The target is a PIN domain-containing protein from Candidatus Gottesmanbacteria.

Target sequence: MALYVLDSFALLAFLQKESGSGRVNDLLEKARKKQATVLFSEISLGEVYYILIRALGLEEANVMLAHILALPMTMTPVVRDSVLMAAQYKARGAISYADCFVVALAVAEHATVVTGDREFTAFEKDVDILWIDAP

Starting nanobody, numbered sequentially along the chain: QVQLQESGGGLVQSGGSLRLSCAASRNTSNPIYTGWYRQAPGNQRELVASIFATGATNYVDSVKGRFTISRDIAENTVYLQMNSLNPEDTAVYYCKGVLLYRDGSEDYWGKGTQVTVSS

Computed backbone of the complex, before any changes:
Amino acid sequence: MALYVLDSFALLAFLQKESGSGRVNDLLEKARKKQATVLFSEISLGEVYYILIRALGLEEANVMLAHILALPMTMTPVVRDSVLMAAQYKARGAISYADCFVVALAVAEHATVVTGDREFTAFEKDVDILWIDAP
Amino acid sequence: QVQLQESGGGLVQSGGSLRLSCAASRNTSNPIYTGWYRQAPGNQRELVASIFATGATNYVDSVKGRFTISRDIAENTVYLQMNSLNPEDTAVYYCKGVLLYRDGSEDYWGKGTQVTVSS
Repeated sequence: MALYVLDSFALLAFLQKESGSGRVNDLLEKARKKQATVLFSEISLGEVYYILIRALGLEEANVMLAHILALPMTMTPVVRDSVLMAAQYKARGAISYADCFVVALAVAEHATVVTGDREFTAFEKDVDILWIDAP
Repeated sequence: QVQLQESGGGLVQSGGSLRLSCAASRNTSNPIYTGWYRQAPGNQRELVASIFATGATNYVDSVKGRFTISRDIAENTVYLQMNSLNPEDTAVYYCKGVLLYRDGSEDYWGKGTQVTVSS
């Protein structure tokens, strides 16, 4: 059973049907059929949520949140070990703290990161990456 | 750049129907949010109906049951079906799209289309 971790970039691309989002759609359909597992960190959930609030306001952001929570993803709670691991990755460079949680989760679960965010090139030696946009 | 084109406005008698269209001039990313707004003379622009990329919809009370917002993903077009029109629906109708990025958002508006409902 293949394990994947979406970052916030991948989820937003799927929700907006951006170029490369077909790979995210395929993974979510496999997860619905229990042929893959798609993980999503609650830190990434929080990131998407505040982006939605800024753009649309709280009421409309909550409508989208309900839809996101219904997707066939496994929400991963934050525990101390994951915080400390993410912090070590954050100390290495100028990647966002939320993305460091994505890397930490992927390492801990031996999962492939699904993203189009070029910041993840800094972690190609740490995790496998499935890119969702054209190079 | 994204350009929005509204169409379908015009003059209609009270009780009549119109269908407004909001099309992107290019086949681009779907907005996370598309909204129809209207502005009558002397009033502020107000939300009428909205649709999310997920398909979820929202309506203001004054149009519930009379207006329907829908989306054709293949044509990258959002529609507003307006039934049982009354003179209070007379306004310029604007389409707004919102795109999200990890570091911000981009709003864009159409130029508007006039809807006039005669008694």

All structures and all changes in binding described here come from prediction, not measurement.

With Asn30 to Ser in CDR1 and Thr54 to Val in CDR2, the binder is expected to bind more tightly than the starting design. Asn30 makes a backbone-to-backbone hydrogen bond with target Gln16, which Ser30 only grazes. Val54 keeps the threonine's packing against target Met64 and His67 and adds Leu15. Replacing a hydroxyl with a methyl plausibly suits this largely nonpolar patch, though the two changes are not separated. Binder Asn58 loses a hydrogen bond to target Glu60. This variant becomes the template, the best design so far and the basis for further changes.

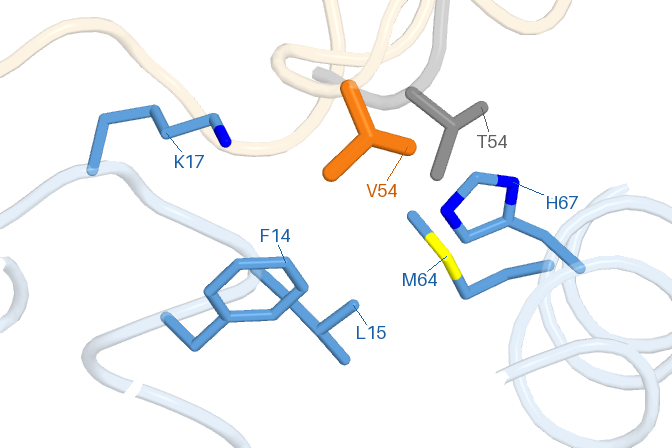
Thr54 to Val beside target Leu15, Met64 and His67, with the old side chain gray, the new one orange and target residues blue. These views use one predicted model apiece and draw its polar contacts as dashes; the text goes by what most predictions agree on, which may be fewer bonds.

Predicted affinity for the Pro31 to Leu variant goes up sharply. Neither residue at this CDR1 position holds a steady contact with the target, so direct packing does not explain the gain, although binder Asn58 recovers its hydrogen bond to target Glu60. Proline restricts the backbone, and leucine may let the loop settle more favorably. Leu31 is carried forward.

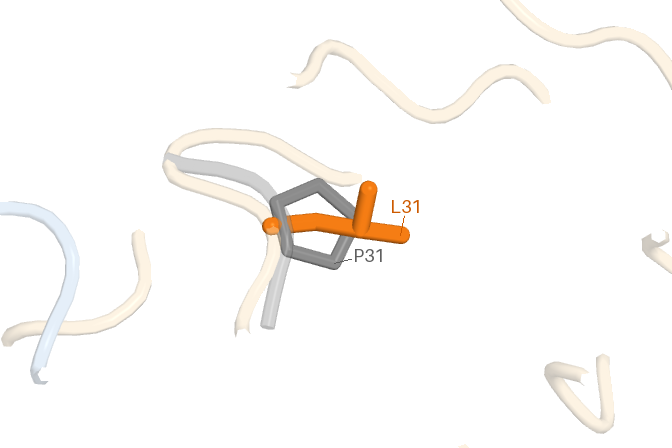
Pro31 to Leu, with no target residue near enough to be drawn.

Introduced into the template, Ile32 to Leu in CDR1 produces a predicted gain in binding. Isoleucine packs against target Leu15, Gln16 and Met64, while leucine keeps Leu15 and Gln16 but lets go of Met64. The contacts do not account for the improvement; moving the branch point away from the backbone may simply give an easier fit. Leu32 joins the template.

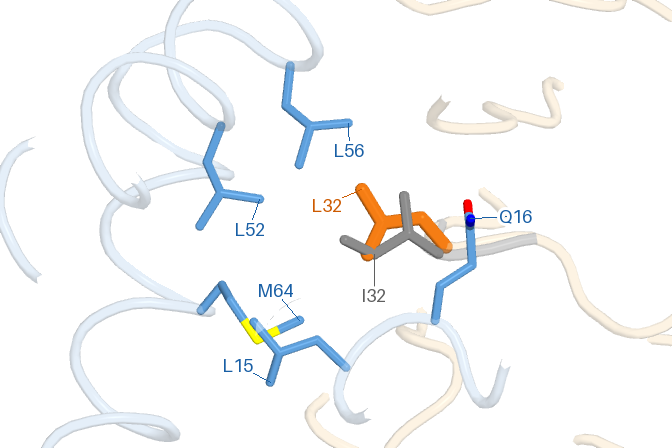
Ile32 to Leu near target Leu15, Gln16 and Met64.

Carrying Phe52 to Val in CDR2, the binder forms a modelled interaction far weaker than the template's. The phenyl ring spans target Leu56, Glu60, Val63 and Met64, whereas valine reaches only Met64. Binder Ala53 and Val54 also lose their hold on target Gln16 and Leu15, respectively. A small side chain probably leaves this broad, mostly hydrophobic surface underfilled. Phe52 stays.

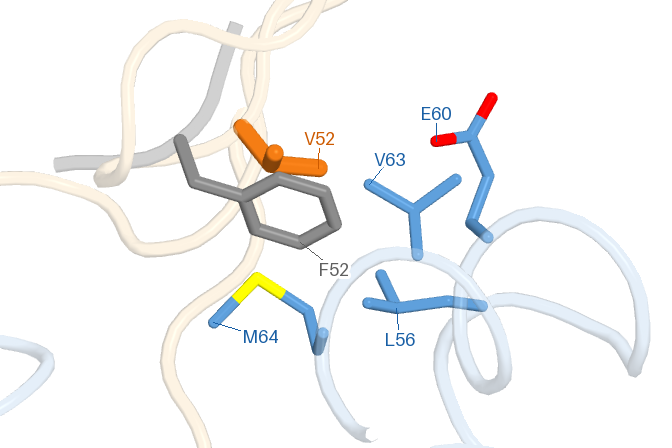
Phe52 to Val facing target Leu56, Glu60, Val63 and Met64.

Here Tyr33 to Ile in CDR1 and Phe52 to Tyr are examined together. Predicted binding is greatly diminished by them. Tyr33 lies against target Leu56 and Glu60, which isoleucine scarcely reaches. Tyr52 hydrogen bonds to Glu60 and still covers Val63 and Met64, but no longer packs on Leu56. Both positions thus withdraw from Leu56, a plausible cause of the loss, and neither change is kept.

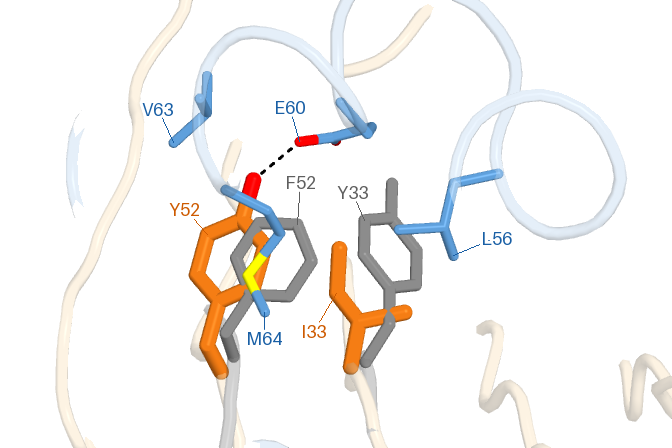
Tyr33 to Ile and Phe52 to Tyr with target Leu56, Glu60, Val63 and Met64.

With Ser50 to Met and Phe52 to Tyr, both in CDR2, the binder may well bind much less avidly, according to the prediction. Ser50 hydrogen bonds to target Glu60, while methionine can only rest against it. Tyr52 again bonds to Glu60 and gives up Leu56. Binder Arg102 gains salt bridges to target Glu47, Asp99 and Asp117 without rescuing the variant. Tyr52 is common to this loss and the last, which casts suspicion on its hydroxyl, though it is not tested alone. The template stands.

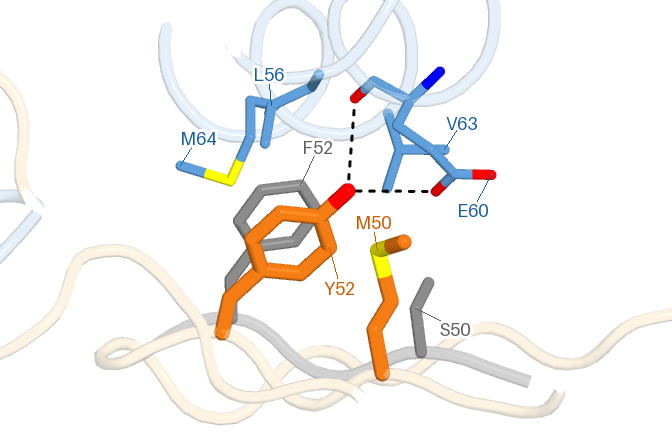
Ser50 to Met and Phe52 to Tyr with target Leu56, Glu60, Val63 and Met64.

With Ala56 to Trp in CDR2 and Leu100 to Tyr in CDR3, the binder is expected to bind about as tightly as the template. Ala56 touches only target His67, while tryptophan also covers Leu15, Met64, Ile68 and Leu71. Tyr100 keeps the leucine's packing on target Ile51 but replaces its backbone hydrogen bond to Gln16 with simple contact. Binder Ser30 and Leu32 lose contacts with Gln16 too. The added hydrophobic coverage may be offset by these losses, and the variant is not adopted.

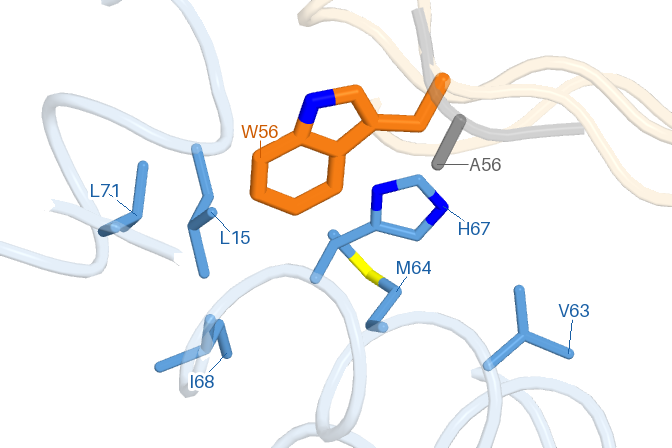
Ala56 to Trp near target Leu15, Met64, His67, Ile68 and Leu71.

Predicted affinity for the variant with Leu31 to Ala and Leu100 to Arg goes down. Leu31 brushes target Gln16 in the template, and alanine has no lasting contact. Arg100 loses both the packing on target Ile51 and the backbone hydrogen bond to Gln16, although binder Tyr101 picks up such a bond. A charged side chain seems ill suited to the spot beside Ile51, but the loss of Leu31 could matter as much. Both leucines stay.

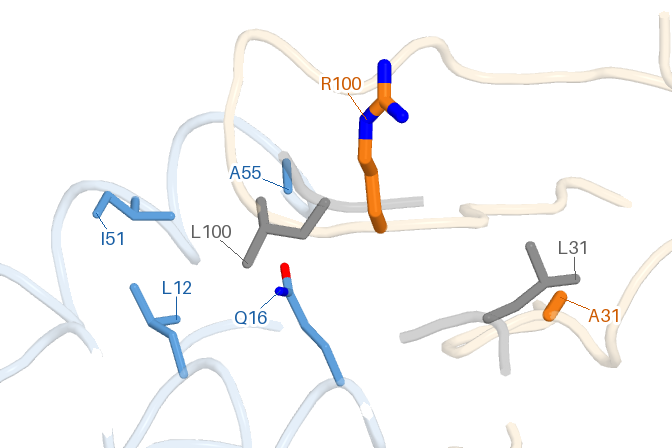
Leu31 to Ala and Leu100 to Arg with target Leu12, Gln16, Ile51 and Ala55.

Introduced into the template, Leu100 to Val produces essentially no net change in predicted binding. The shorter side chain no longer reaches target Ile51, but the backbone hydrogen bond to Gln16 survives, and binder Arg102 gains salt bridges to target Glu47, Asp99 and Asp117. Packing on Ile51 therefore appears dispensable, or at least replaceable. With nothing gained, Leu100 is retained.

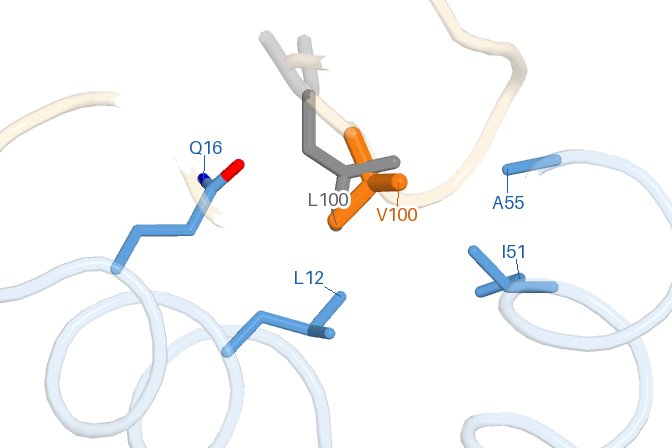
Leu100 to Val with target Leu12, Gln16, Ile51 and Ala55.

Carrying Phe52 to Trp, the binder forms an interaction that is computed to be weaker than the template's. The indole keeps target Leu56, Glu60 and Met64 and reaches Leu52, but leaves Val63. Binder Ser30 also loses its hydrogen bond to the backbone of target Gln16. The penalty is milder than with valine, suggesting that a large ring is useful here and that phenylalanine has the better shape. Phe52 remains.

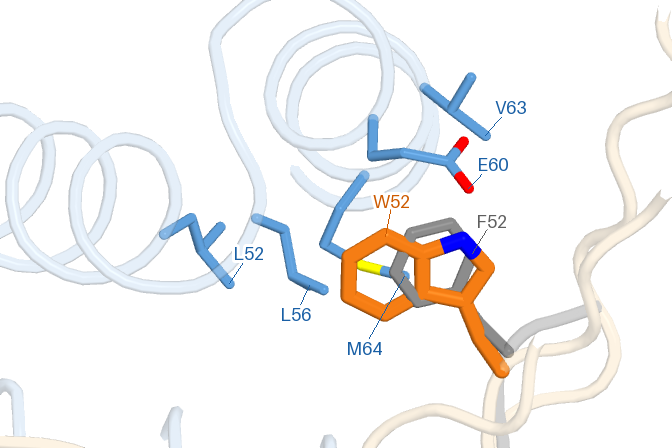
Phe52 to Trp among target Leu52, Leu56, Glu60, Val63 and Met64.

Here Leu32 to Trp and, in CDR2, Thr57 to Ser are examined. Predicted binding is diminished by the pair. Trp32 keeps target Gln16 but trades Leu15 for Leu52 and Met64, and Ser57 loses the threonine's faint contact with Val63. Binder Tyr33, Ala53 and Val54 each shed a contact, so the bulky ring may be displacing its neighbors, though its effect is not isolated. Neither change is carried forward.

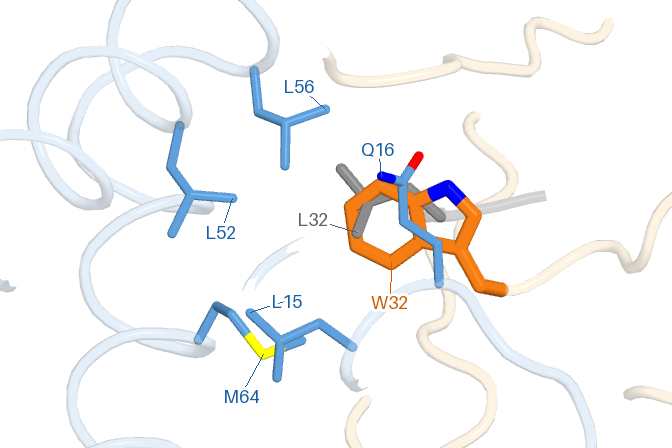
Leu32 to Trp with target Leu15, Gln16, Leu52, Leu56 and Met64.

With Thr28 to Ser in CDR1 and Ala56 to Val, the binder may well bind more avidly, as modelled. Position 28 has no steady target contact before or after. Val56 sits against target His67 as alanine does, perhaps more snugly, and binder Leu32 gains a backbone hydrogen bond to target Gln16. The gain could come from either the packing or an adjustment of CDR1. This variant becomes the template.

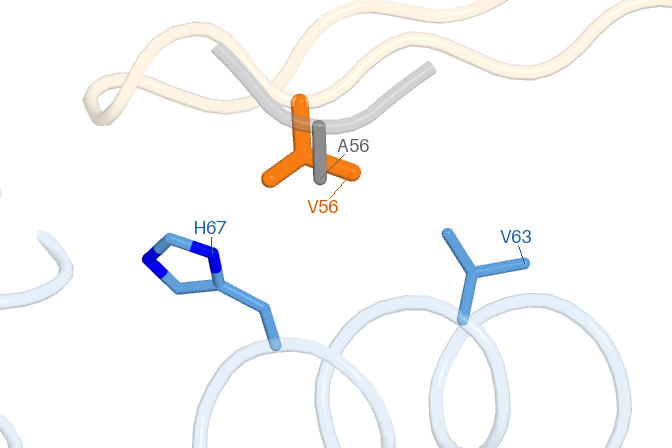
Ala56 to Val beside target Val63 and His67.

With Val98 to Leu in CDR3, the binder is expected to bind less tightly. Leucine keeps the valine's contact with target Leu56 and adds Ala55. Across the interface, however, binder Leu32 loses its backbone hydrogen bond to target Gln16, and binder Ala53 and Val54 leave target Lys17 and Phe14. The longer side chain may shift how the whole binder sits, at a cost that its new contacts do not repay. Val98 stays.

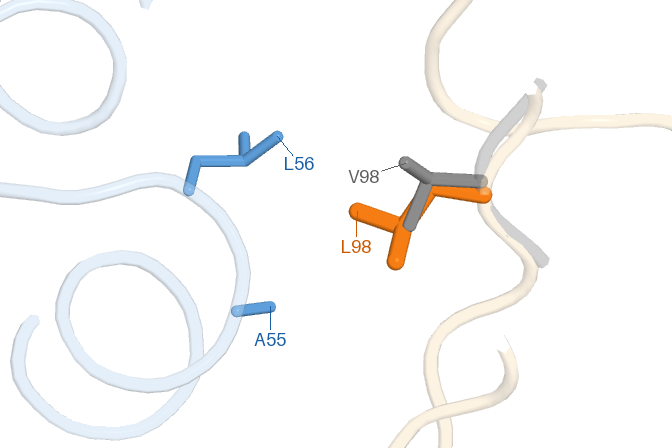
Val98 to Leu beside target Ala55 and Leu56.

Predicted affinity for the variant with Ser30 to Ile and Leu31 to Pro goes down. Ser30 hydrogen bonds to the backbone of target Gln16, while isoleucine has no hydroxyl and makes no stable contact. Pro31 loses the leucine's light touch on Gln16, and binder Leu32 loses its backbone bond there. The result agrees with the earlier gain from removing this proline, though Ile30 may contribute. The template is unchanged.

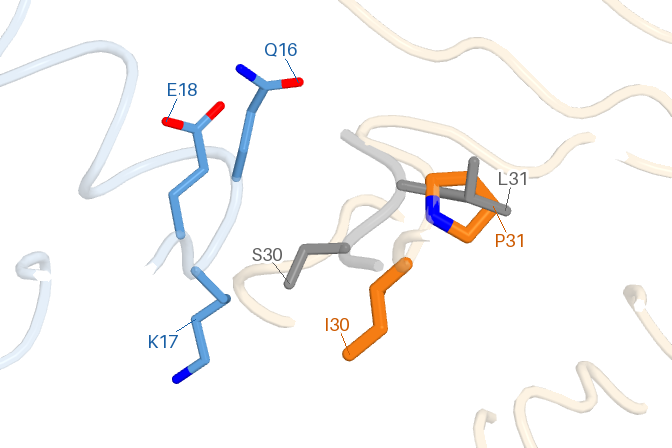
Ser30 to Ile and Leu31 to Pro near target Gln16, Lys17 and Glu18.

Introduced into the template, Leu31 to Val and Tyr33 to Phe produce a large predicted loss in binding. Val31 skims target Gln16 as leucine does, and Phe33 packs on Leu56 and Glu60 as tyrosine does, so their own contacts leave the size of the loss unexplained. Binder Leu32 again loses its bond to Gln16, and the contacts with target Lys17 and Phe14 disappear. Either branching near the backbone at position 31 or the missing hydroxyl at position 33 could be responsible. Both changes are dropped.

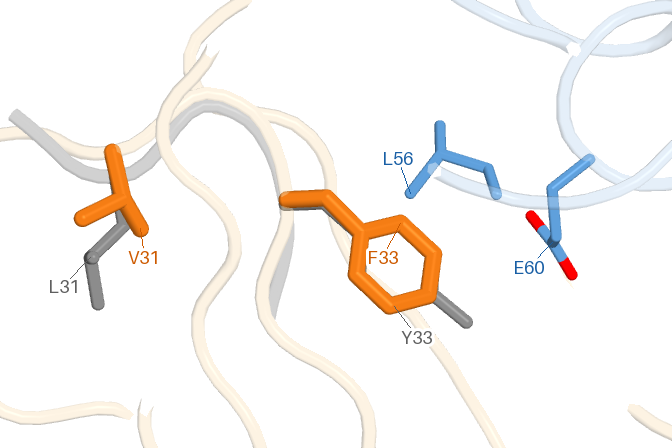
Leu31 to Val and Tyr33 to Phe with target Leu56 and Glu60.

Carrying Val54 to Trp and, in CDR3, Asp107 to Met, the binder forms a far weaker predicted interaction than the template does. Trp54 keeps target Leu15, Met64 and His67 but loses Phe14, while Met107 packs on target Ala55, which aspartate hardly touches. Binder Ala53 comes away from target Gln16 and Lys17, and Leu32 loses its backbone bond. Tryptophan may be too large for the recess that valine fills, although removing the charge at position 107 could also count. The template stands.

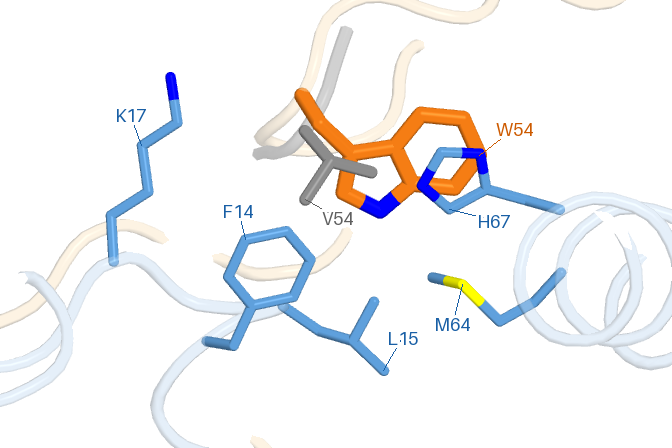
Val54 to Trp with target Phe14, Leu15, Lys17, Met64 and His67.

Here Tyr33 to Trp and Val98 to Ser are examined. Predicted binding is diminished by them. Trp33 preserves the packing on target Leu56 and Glu60 and adds a hydrogen bond to Glu60, but the small, polar Ser98 all but loses the valine's contact with Leu56. The binder's Leu32 bond to target Gln16 goes too, along with the contacts to Lys17 and Phe14. Poorer coverage of Leu56 is one plausible cause, and neither change is kept.

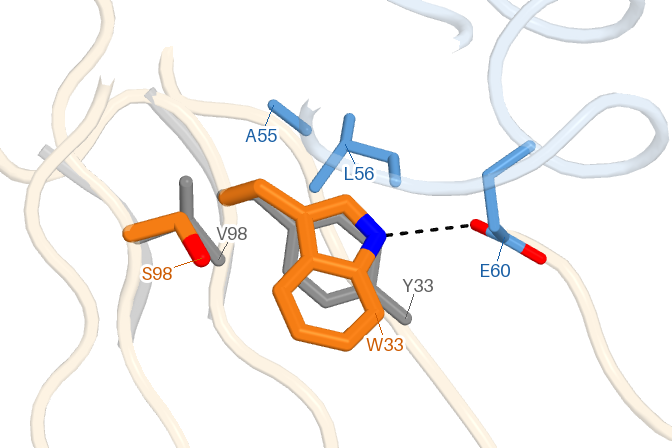
Tyr33 to Trp and Val98 to Ser with target Ala55, Leu56 and Glu60.

The best design overall is the variant that adds Thr28 to Ser and Ala56 to Val, and it also carries Ser30, Leu31, Leu32 and Val54. It is predicted to bind far better than the starting nanobody, with a confidently modelled interface.

Final sequence: QVQLQESGGGLVQSGGSLRLSCAASRNSSSLLYTGWYRQAPGNQRELVASIFAVGVTNYVDSVKGRFTISRDIAENTVYLQMNSLNPEDTAVYYCKGVLLYRDGSEDYWGKGTQVTVSS

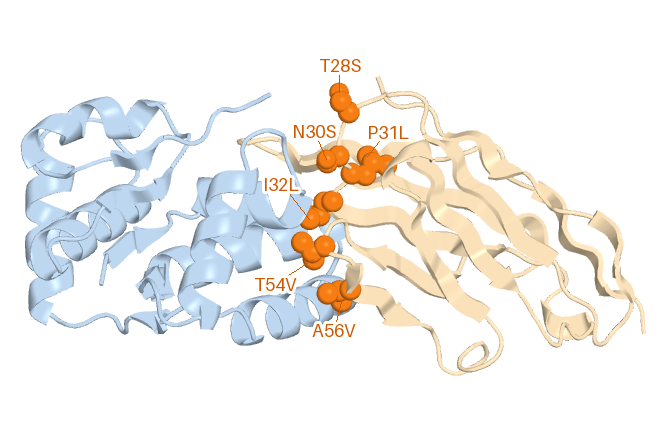
The final complex, with the target pale blue, the binder pale orange and side chains that differ from the start as orange spheres.

The predictions favor a binder that covers the target's helical surface around Leu15, Leu56, Val63, Met64 and His67 with well-sized nonpolar side chains. Binder position 52 has the clearest preference, with phenylalanine ahead of both valine and tryptophan. Binder Leu32, Tyr33 and Val98 join it around target Leu56. Compact valines at binder positions 54 and 56 meet target His67, with Val54 also reaching Phe14, Leu15 and Met64, although both arrive alongside other changes.

The favored polar contacts center on target Gln16 and Glu60. Gln16 takes hydrogen bonds from binder Ser30 and the backbones of Leu32 and Leu100, and Glu60 from binder Ser50 and Asn58. Binder position 100 accepts leucine or valine, while position 31 does best with leucine despite making almost no contact. Binder Arg102 pairs with target Asp117, but extra salt bridges from it do not mark out a better variant.

The predictions argue against proline at binder position 31 and leucine at 98 and, less certainly because the changes are paired, against tyrosine at 52, tryptophan at 32 or 54 and arginine at 100. They favor preserving the fit around target Gln16 and Leu56 over reaching for additional contacts with larger side chains.